# Nanobody mutations against an IS1595 family transposase

The target is an IS1595 family transposase from Alphaproteobacteria, possibly a single domain of it.

Target sequence: MSVLSKPYFHDEEAAFAFVEGIIWNGEPSCPHCGVVGRAYALKNVRSKPSKKHPEGVVRHGLKKCGACRGQFTVRKGTIFEESHLEMHKWLQAIYLMCASKKGISALQLQRTLEVQYNTAWFLAHRIREAMRSG

Starting nanobody, numbered sequentially like the target: QVQLVESGGGLVQPGGSLRLSCVDSRSIFGLSSMNWYRQAPGKERELVAALSPGGRTDYADSVKGRFTISRDNAKNTVYLQMRDLKPEDTAVYYCNLAFEALGASGPWGQGTQVTVSS

Computed backbone of the complex, before any changes:
């Protein structure tokens, strides 16, 4: 079975669960107040309607802190900060860049992920920066 | 949660060989570095070998030329082939995953004991 057939490369709920398992290991840390293990999941939440999505989109991975009442996802305070790209596409980008011995261009990322070039450039730069610091 | 299972340790004479295995049934190499550490009694845990997602290897100076890290993607297994073992290689060996792009480490296993003595 191919590596890219894993659910977290294609299913947004699975992608969030995968990342949450790695970063939080079962105990979400609130990025607003720092309290660990008091957050709970908000289910069935949708974004406001937009021209592209008149019914809104599901807000995957949304948590609410039981201490400070702030809302957040695993995007806050991580490589995913301020990005609206689907988490499963982020994971594909990370995989492609990590698996390539020669590297992968922003243009190739754009084509493979079917995103705009500026998005692919942003992805490539942020992932490279994260990998250099480790 | 995810557990790493190390195996292949044991008692061996100086100059002998062992191959350690580390299995992660849930995770695939493409997003993480795979690392072997060891900890001898009274000493700090030290990195022994690392295998990056892109295939780059790194070794502690004390094991260079004697140890080889490799992986089998079909079995979700990382190996540490140890040759020309010495008494100073005696330690508990642990594998660990690091997800550098995510700024996180995966879990630790319980370790496997390697003892090199005559």
């Amino acid at each position: 079975m191919s590596v890219l057939s894993k659910p977290y490369f294609h299913d947004e709920e699975a992608a969030f669960a995968f990342v949450e398992g790695i970063i939080w290991n079962g105990e979400p840390s609130c990025p607003h107040c720092g309290v660990v293990g008091r957050a709970y999941a908000l289910k069935n939440v949708r974004s406001k309607p937009s021209k592209k999505h008149p019914e809104g989109v599901v807000r995957h991975g949304l948590k609410k802190c039981g201490a400070c009442r702030g809302q957040f996802t695993v995007r806050k305070g991580t490589i995913f900060e301020e990005s609206h790209l689907e988490m499963h596409k982020w994971l594909q980008a990370i995989y492609l860049m990590c698996a390539s011995k020669k590297g992968i261009s922003a243009l190739q990322l754009q084509r493979t992920l079917e995103v705009q070039y500026n998005t692919a450039w942003f992805l490539a730069h942020r992932i490279r920066e994260a990998m250099r610091s480790g | 949660q995810v557990q790493l299972v190390e195996s292949g340790g044991g008692l061996v004479q100086p100059g002998g060989s062992l191959r350690l295995s580390c299995v992660d049934s849930r995770s695939i190499f493409g997003l993480s570095s795979m690392n072997w550490y060891r900890q001898a009694p009274g000493k700090e845990r030290e990195l022994v070998a690392a295998l990056s997602p892109g295939g780059r290897t790194d070794y502690a100076d004390s094991v260079k030329g004697r140890f080889t890290i490799s992986r089998d993607n079909a079995k979700n297994t990382v190996y540490l082939q140890m040759r020309d073992l010495k008494p100073e290689d005696t330690a508990v060996y642990y594998c660990n995953l690091a997800f550098e792009a995510l700024g996180a480490s995966g879990p630790w296993g319980q370790g496997t004991q390697v003892t090199v003595s005559s």

All structures and outcomes here are computed rather than measured, with each effect drawn from a comparison of predicted interfaces.

## The three binding loops

Problem: The nanobody's Gly30 grazes target Tyr95 and Cys98, its Glu100 grazes target Ala130 and Gly134, and its Leu102 rests on target Ile22 and Phe80. What happens with tryptophan in place of Gly30, phenylalanine in place of Glu100 and methionine in place of Leu102?

Solution: Predicted affinity is lower, so the start remains the running best. The design cannot be placed reliably on the target, and no single mutation can be blamed.

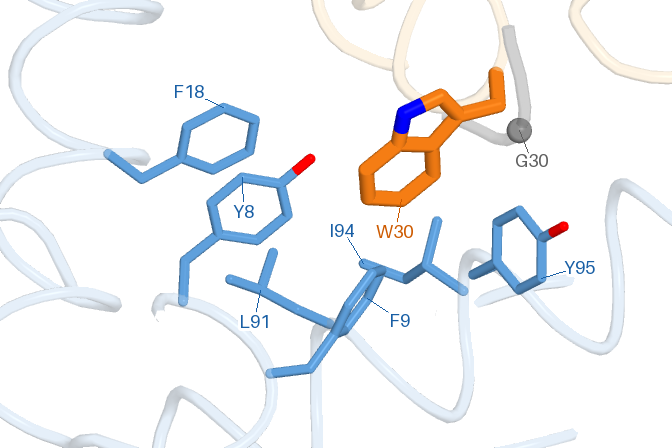
Tryptophan (orange, new) in place of Gly30 (gray, old), with target Tyr8, Phe9 and Tyr95 (blue). Only one of the repeated predictions is pictured each time, with dashes for its possible hydrogen bonds; a bond that most other predictions lack is treated as absent in the text.

Problem: In CDR1, Arg26 has no steady partner, while Leu31 sits against target Phe18, Ile94 and Tyr95. In CDR2, Gly54 hydrogen-bonds to target Cys98, backbone to backbone. How do threonine in place of Arg26, aspartate in place of Leu31 and tryptophan in place of Gly54 fare?

Solution: The design comes out behind in the prediction, with no dependable binding geometry. Burying aspartate's charge among hydrophobic residues is one possible cause.

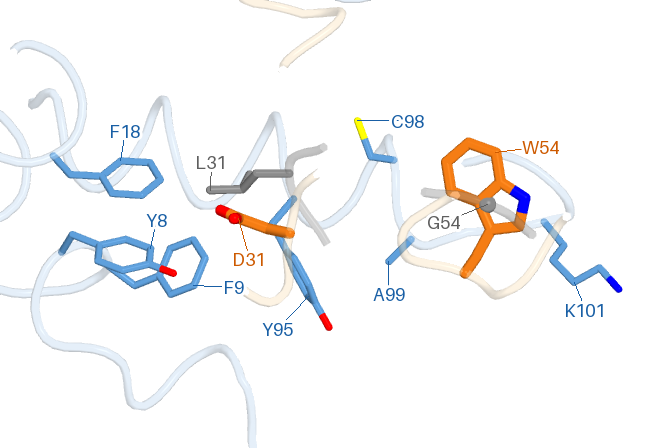
Aspartate in place of Leu31 and tryptophan in place of Gly54, with target Phe18, Tyr95 and Cys98.

Problem: Phe99 in CDR3 leans on target Ile22. What does valine in place of Phe99 do?

Solution: Computed binding goes down, and the nanobody's placement becomes uncertain. Valine may be too short to cover target Ile22 as the ring does.

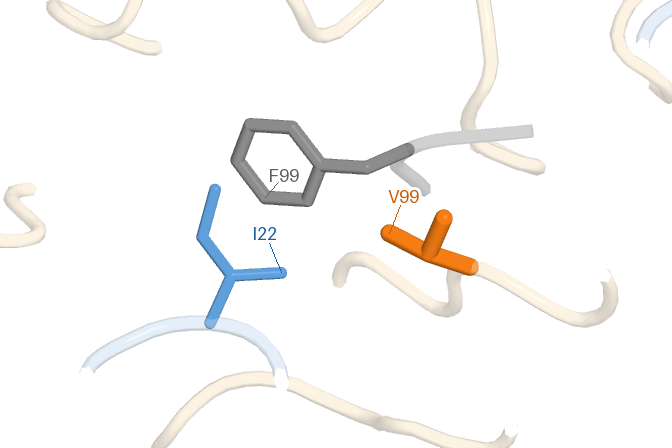
Valine in place of Phe99, with target Ile22.

Problem: The nanobody's Gly54 bonds to the backbone of target Cys98, while its Gly103 makes no lasting contact. What about aspartate in place of Gly54 and leucine in place of Gly103?

Solution: The pair is predicted to be strongly deleterious, and no reliable complex emerges. Glycine permits unusual backbone turns, so losing two might disturb these loops.

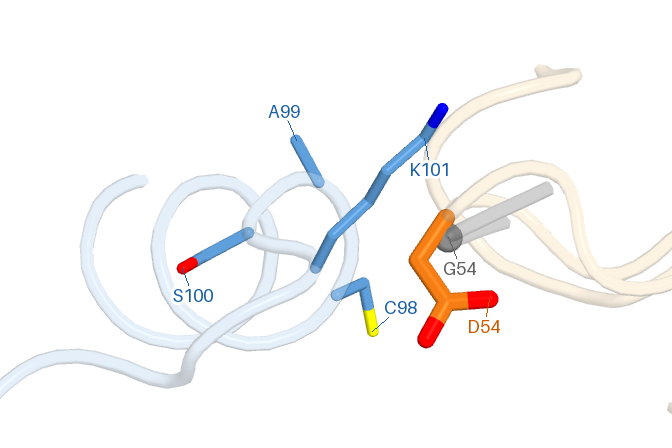
Aspartate in place of Gly54, overlaid on the earlier design's pose, with target Cys98, Ala99 and Lys101.

Problem: The nanobody's Leu31 meets target Phe18, Ile94 and Tyr95. Does isoleucine in place of Leu31 matter?

Solution: It is computed to be unfavorable, leaving the start as the running best. No trustworthy structure shows why, though isoleucine branches nearer the backbone and may fit this version of the loop poorly.

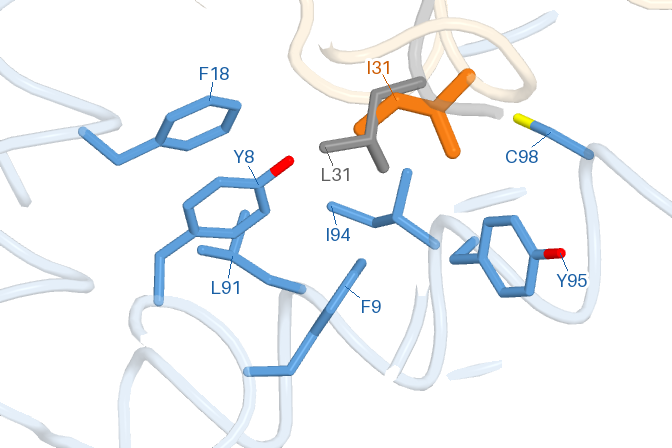
Isoleucine in place of Leu31, with target Phe18, Ile94 and Tyr95.

## The aromatic patch and its surroundings

Problem: In CDR1, Ile28 only brushes target Tyr8, and Gly30 brushes target Tyr95 and Cys98. What follows from tyrosine in place of Ile28 and isoleucine in place of Gly30?

Solution: Predicted affinity is higher, and this design becomes the running best. Tyr28 lies against target Phe18 and Ile22, and Ile30 against target Val3, Lys6 and Tyr95. The nanobody's Ala101 also gains target Met131. Covering more hydrophobic surface probably helps, though the two mutations' shares are unknown.

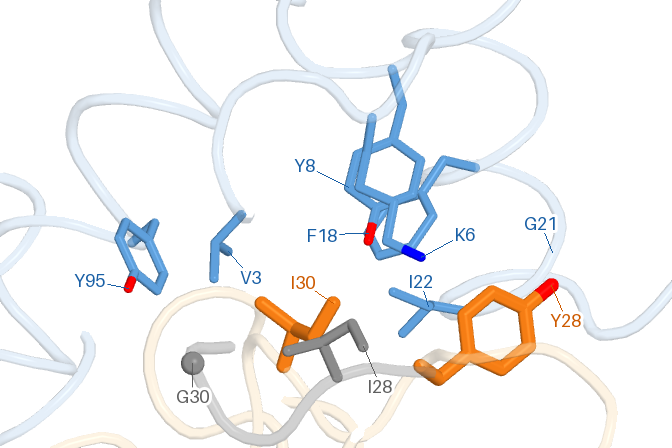
Tyrosine in place of Ile28 and isoleucine in place of Gly30, with target Val3, Phe18, Ile22 and Tyr95.

Problem: The nanobody's Gly54 still bonds to target Cys98, and its Gly103 still lacks a partner. How do aspartate in place of Gly54 and leucine in place of Gly103 fare on this background?

Solution: The design falls far behind in the prediction. Its placement is again uncertain, so contacts offer no explanation.

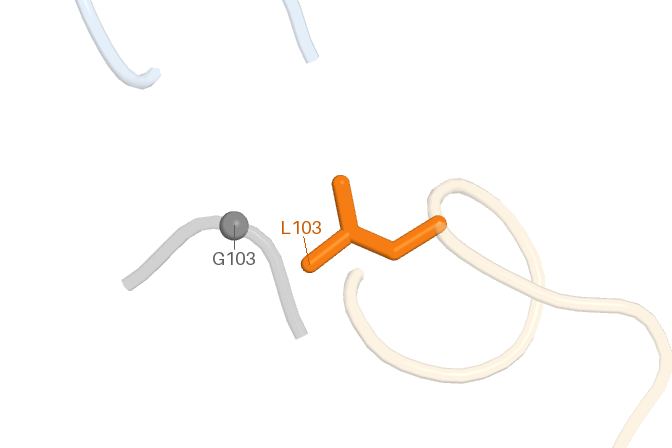
Leucine in place of Gly103, overlaid on the earlier design's pose, with no target residue close enough to draw.

Problem: The nanobody's Leu31 now touches target Phe9, Phe18, Ile94 and Tyr95, its Gly54 bonds to target Cys98, and its Ser105 has no steady contact. What comes of isoleucine in place of Leu31, aspartate in place of Gly54 and threonine in place of Ser105?

Solution: Computed binding goes up, and all three enter the running best. Ile31 contacts target Phe18, Ile94 and Tyr95, while Thr105 stays free. Asp54 keeps the backbone bond and adds target Ala99 and Lys101, whose positive charge may suit it. The nanobody's Val2 and Pro107 gain target Ile22 and Asn25, respectively. Since Ile31 alone is unfavorable in the starting design, its effect apparently depends on the surrounding sequence.

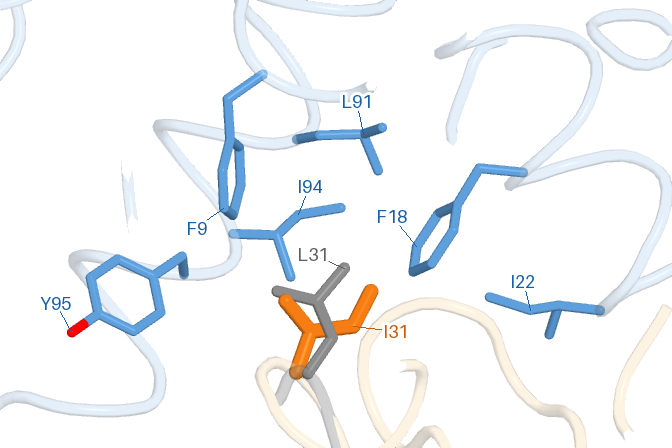
Isoleucine in place of Leu31, with target Phe9, Phe18, Ile94 and Tyr95.

Problem: Gly103 in CDR3 remains without a steady partner. What does leucine in place of Gly103 do alone?

Solution: It is predicted to be neutral and is not kept. Leu103 reaches target Ala130 without evident benefit. Asp54 and Leu103 coexist here, so their earlier penalty also seems to depend on background.

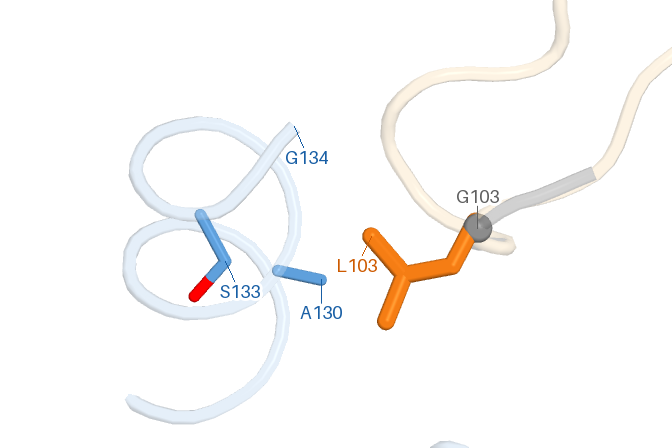
Leucine in place of Gly103, with target Ala130, Ser133 and Gly134.

Problem: The nanobody's Ile30 nestles among target Val3, Lys6, Phe9 and Tyr95. How does phenylalanine in place of Ile30 compare?

Solution: Predicted affinity is much lower. Phe30 retains only target Tyr95. The nanobody's Val2 loses target Ile22, and its Ser27 loses a hydrogen bond to target Lys6. The ring is probably too bulky and shifts the loop.

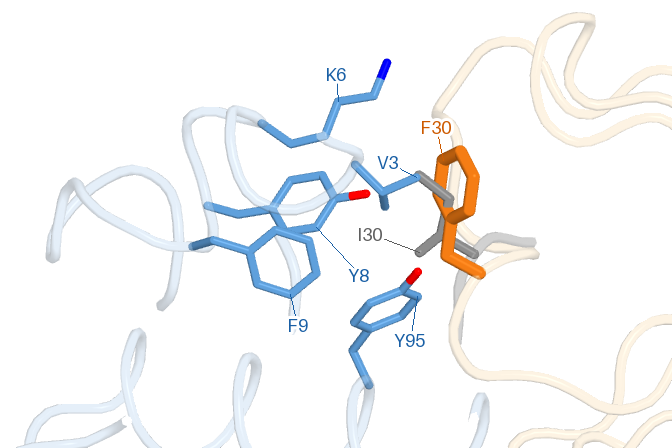
Phenylalanine in place of Ile30, with target Val3, Lys6, Phe9 and Tyr95.

Problem: The nanobody's Ile31 rests on target Phe18, Ile94 and Tyr95. What about glutamate in place of Ile31?

Solution: Computed binding drops sharply, with no reliable placement. This hydrophobic patch likely cannot compensate for stripping water from a charged group.

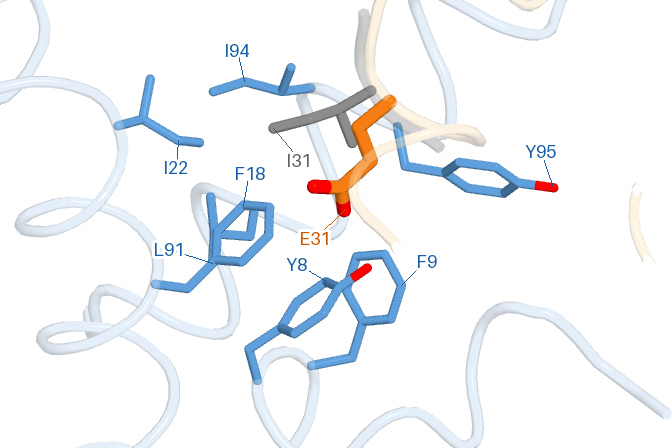
Glutamate in place of Ile31, with target Phe18, Ile94 and Tyr95.

## The target's C-terminal helix and the interface rim

Problem: In CDR3, Ala101 touches target Ile94 and Met131, and Pro107 touches target Asn25. What results from isoleucine in place of Ala101 and leucine in place of Pro107?

Solution: The pair is computed to be highly unfavorable. Both positions keep their partners and Ile101 adds target Ala130, but the nanobody's Val2 loses target Ile22. Crowding at 101 or the loss of proline's rigidity could be responsible.

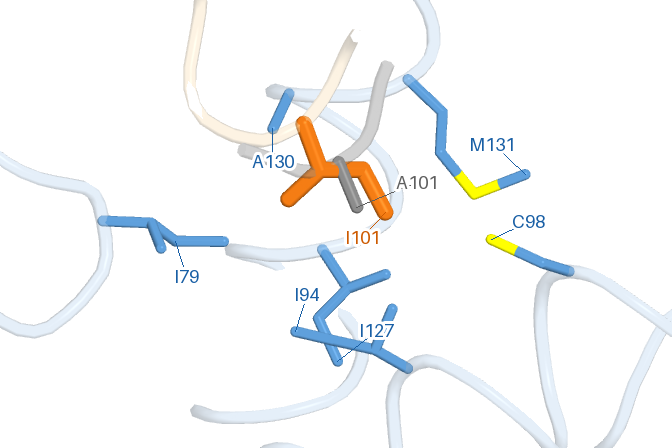
Isoleucine in place of Ala101, with target Ile94, Ala130 and Met131.

Problem: Arg26 in CDR1 only skims target Tyr8 and Phe18. What is the effect of glutamate in place of Arg26?

Solution: It is predicted to be beneficial and joins the running best. Glu26 skims the same residues, so contacts do not explain the gain. A longer-range charge effect is possible.

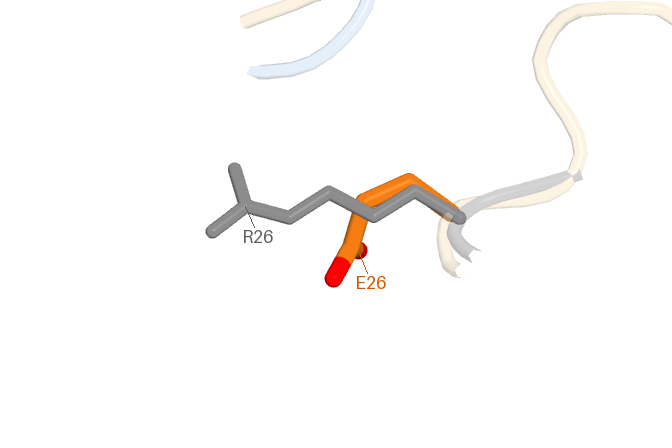
Glutamate in place of Arg26, with no target residue near enough to draw.

Problem: The nanobody's Glu26 grazes target Tyr8 and Phe18, its Met34 has no steady partner, and its Asp54 lies against target Ala99 and Lys101. How do arginine in place of Glu26, threonine in place of Met34 and glycine in place of Asp54 fare?

Solution: Predicted affinity is about the same, and the running best stands. Positions 26 and 34 contact the target no more than before, Gly54 merely brushes target Cys98 and Ala99, and the nanobody's Ser27 gains packing against target Lys6. The mutations may offset one another, but neither acidic residue appears indispensable.

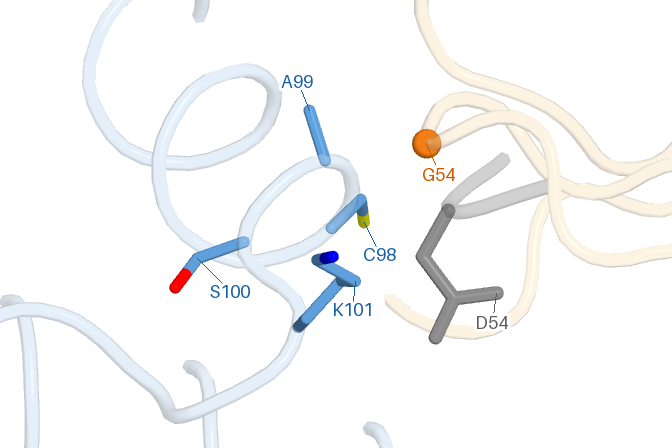
Glycine in place of Asp54, with target Cys98, Ala99 and Lys101.

Problem: The nanobody's Ser52 has no lasting contact, its Phe99 meets target Ile22, and its Glu100 meets target Met131. What happens with alanine in place of Ser52, tryptophan in place of Phe99 and lysine in place of Glu100?

Solution: The design comes out far behind in the prediction. Ala52 stays free, Trp99 and Lys100 keep those partners, and Lys100 adds a hydrogen bond to the backbone of target Met131. However, the nanobody's Gln1 and Val2 lose target Asn25 and Ile22. The larger ring or the reversed charge may displace the nanobody's N-terminus.

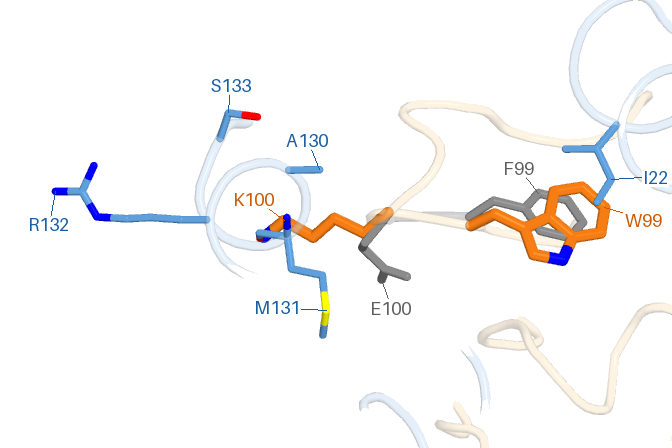
Tryptophan in place of Phe99 and lysine in place of Glu100, with target Ile22 and Met131.

## The whole interface

The best design overall carries Glu26, Tyr28, Ile30, Ile31, Asp54 and Thr105. Its predicted binding is far better than the start's, and its interface is modelled with moderate confidence.

Final sequence: QVQLVESGGGLVQPGGSLRLSCVDSESYFIISSMNWYRQAPGKERELVAALSPDGRTDYADSVKGRFTISRDNAKNTVYLQMRDLKPEDTAVYYCNLAFEALGATGPWGQGTQVTVSS

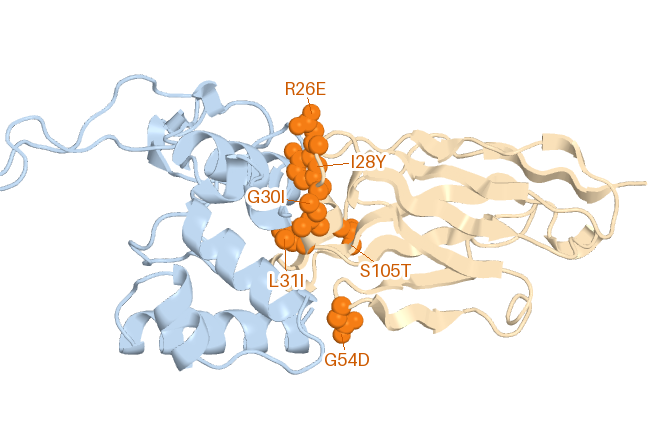
The final complex, with the target pale blue, the nanobody pale orange and the mutated side chains as orange spheres.

The predictions favor a hydrophobic CDR1 over target Phe18, Ile22, Ile94 and Tyr95: tyrosine at nanobody position 28 together with isoleucine at 30, and leucine or isoleucine at 31, depending on background. In CDR3, they favor keeping aromatic Phe99 and aliphatic Leu102 on target Ile22, small Ala101 against target Ile94 and Met131, and Pro107 by target Asn25. At the rim, acidic residues suit nanobody positions 26 and 54 without seeming essential.

In the nanobody, the predictions disfavor negative charge at 31, phenylalanine at 30 and valine at 99. They also disfavor combinations that enlarge CDR3's contact residues, even when these add a contact.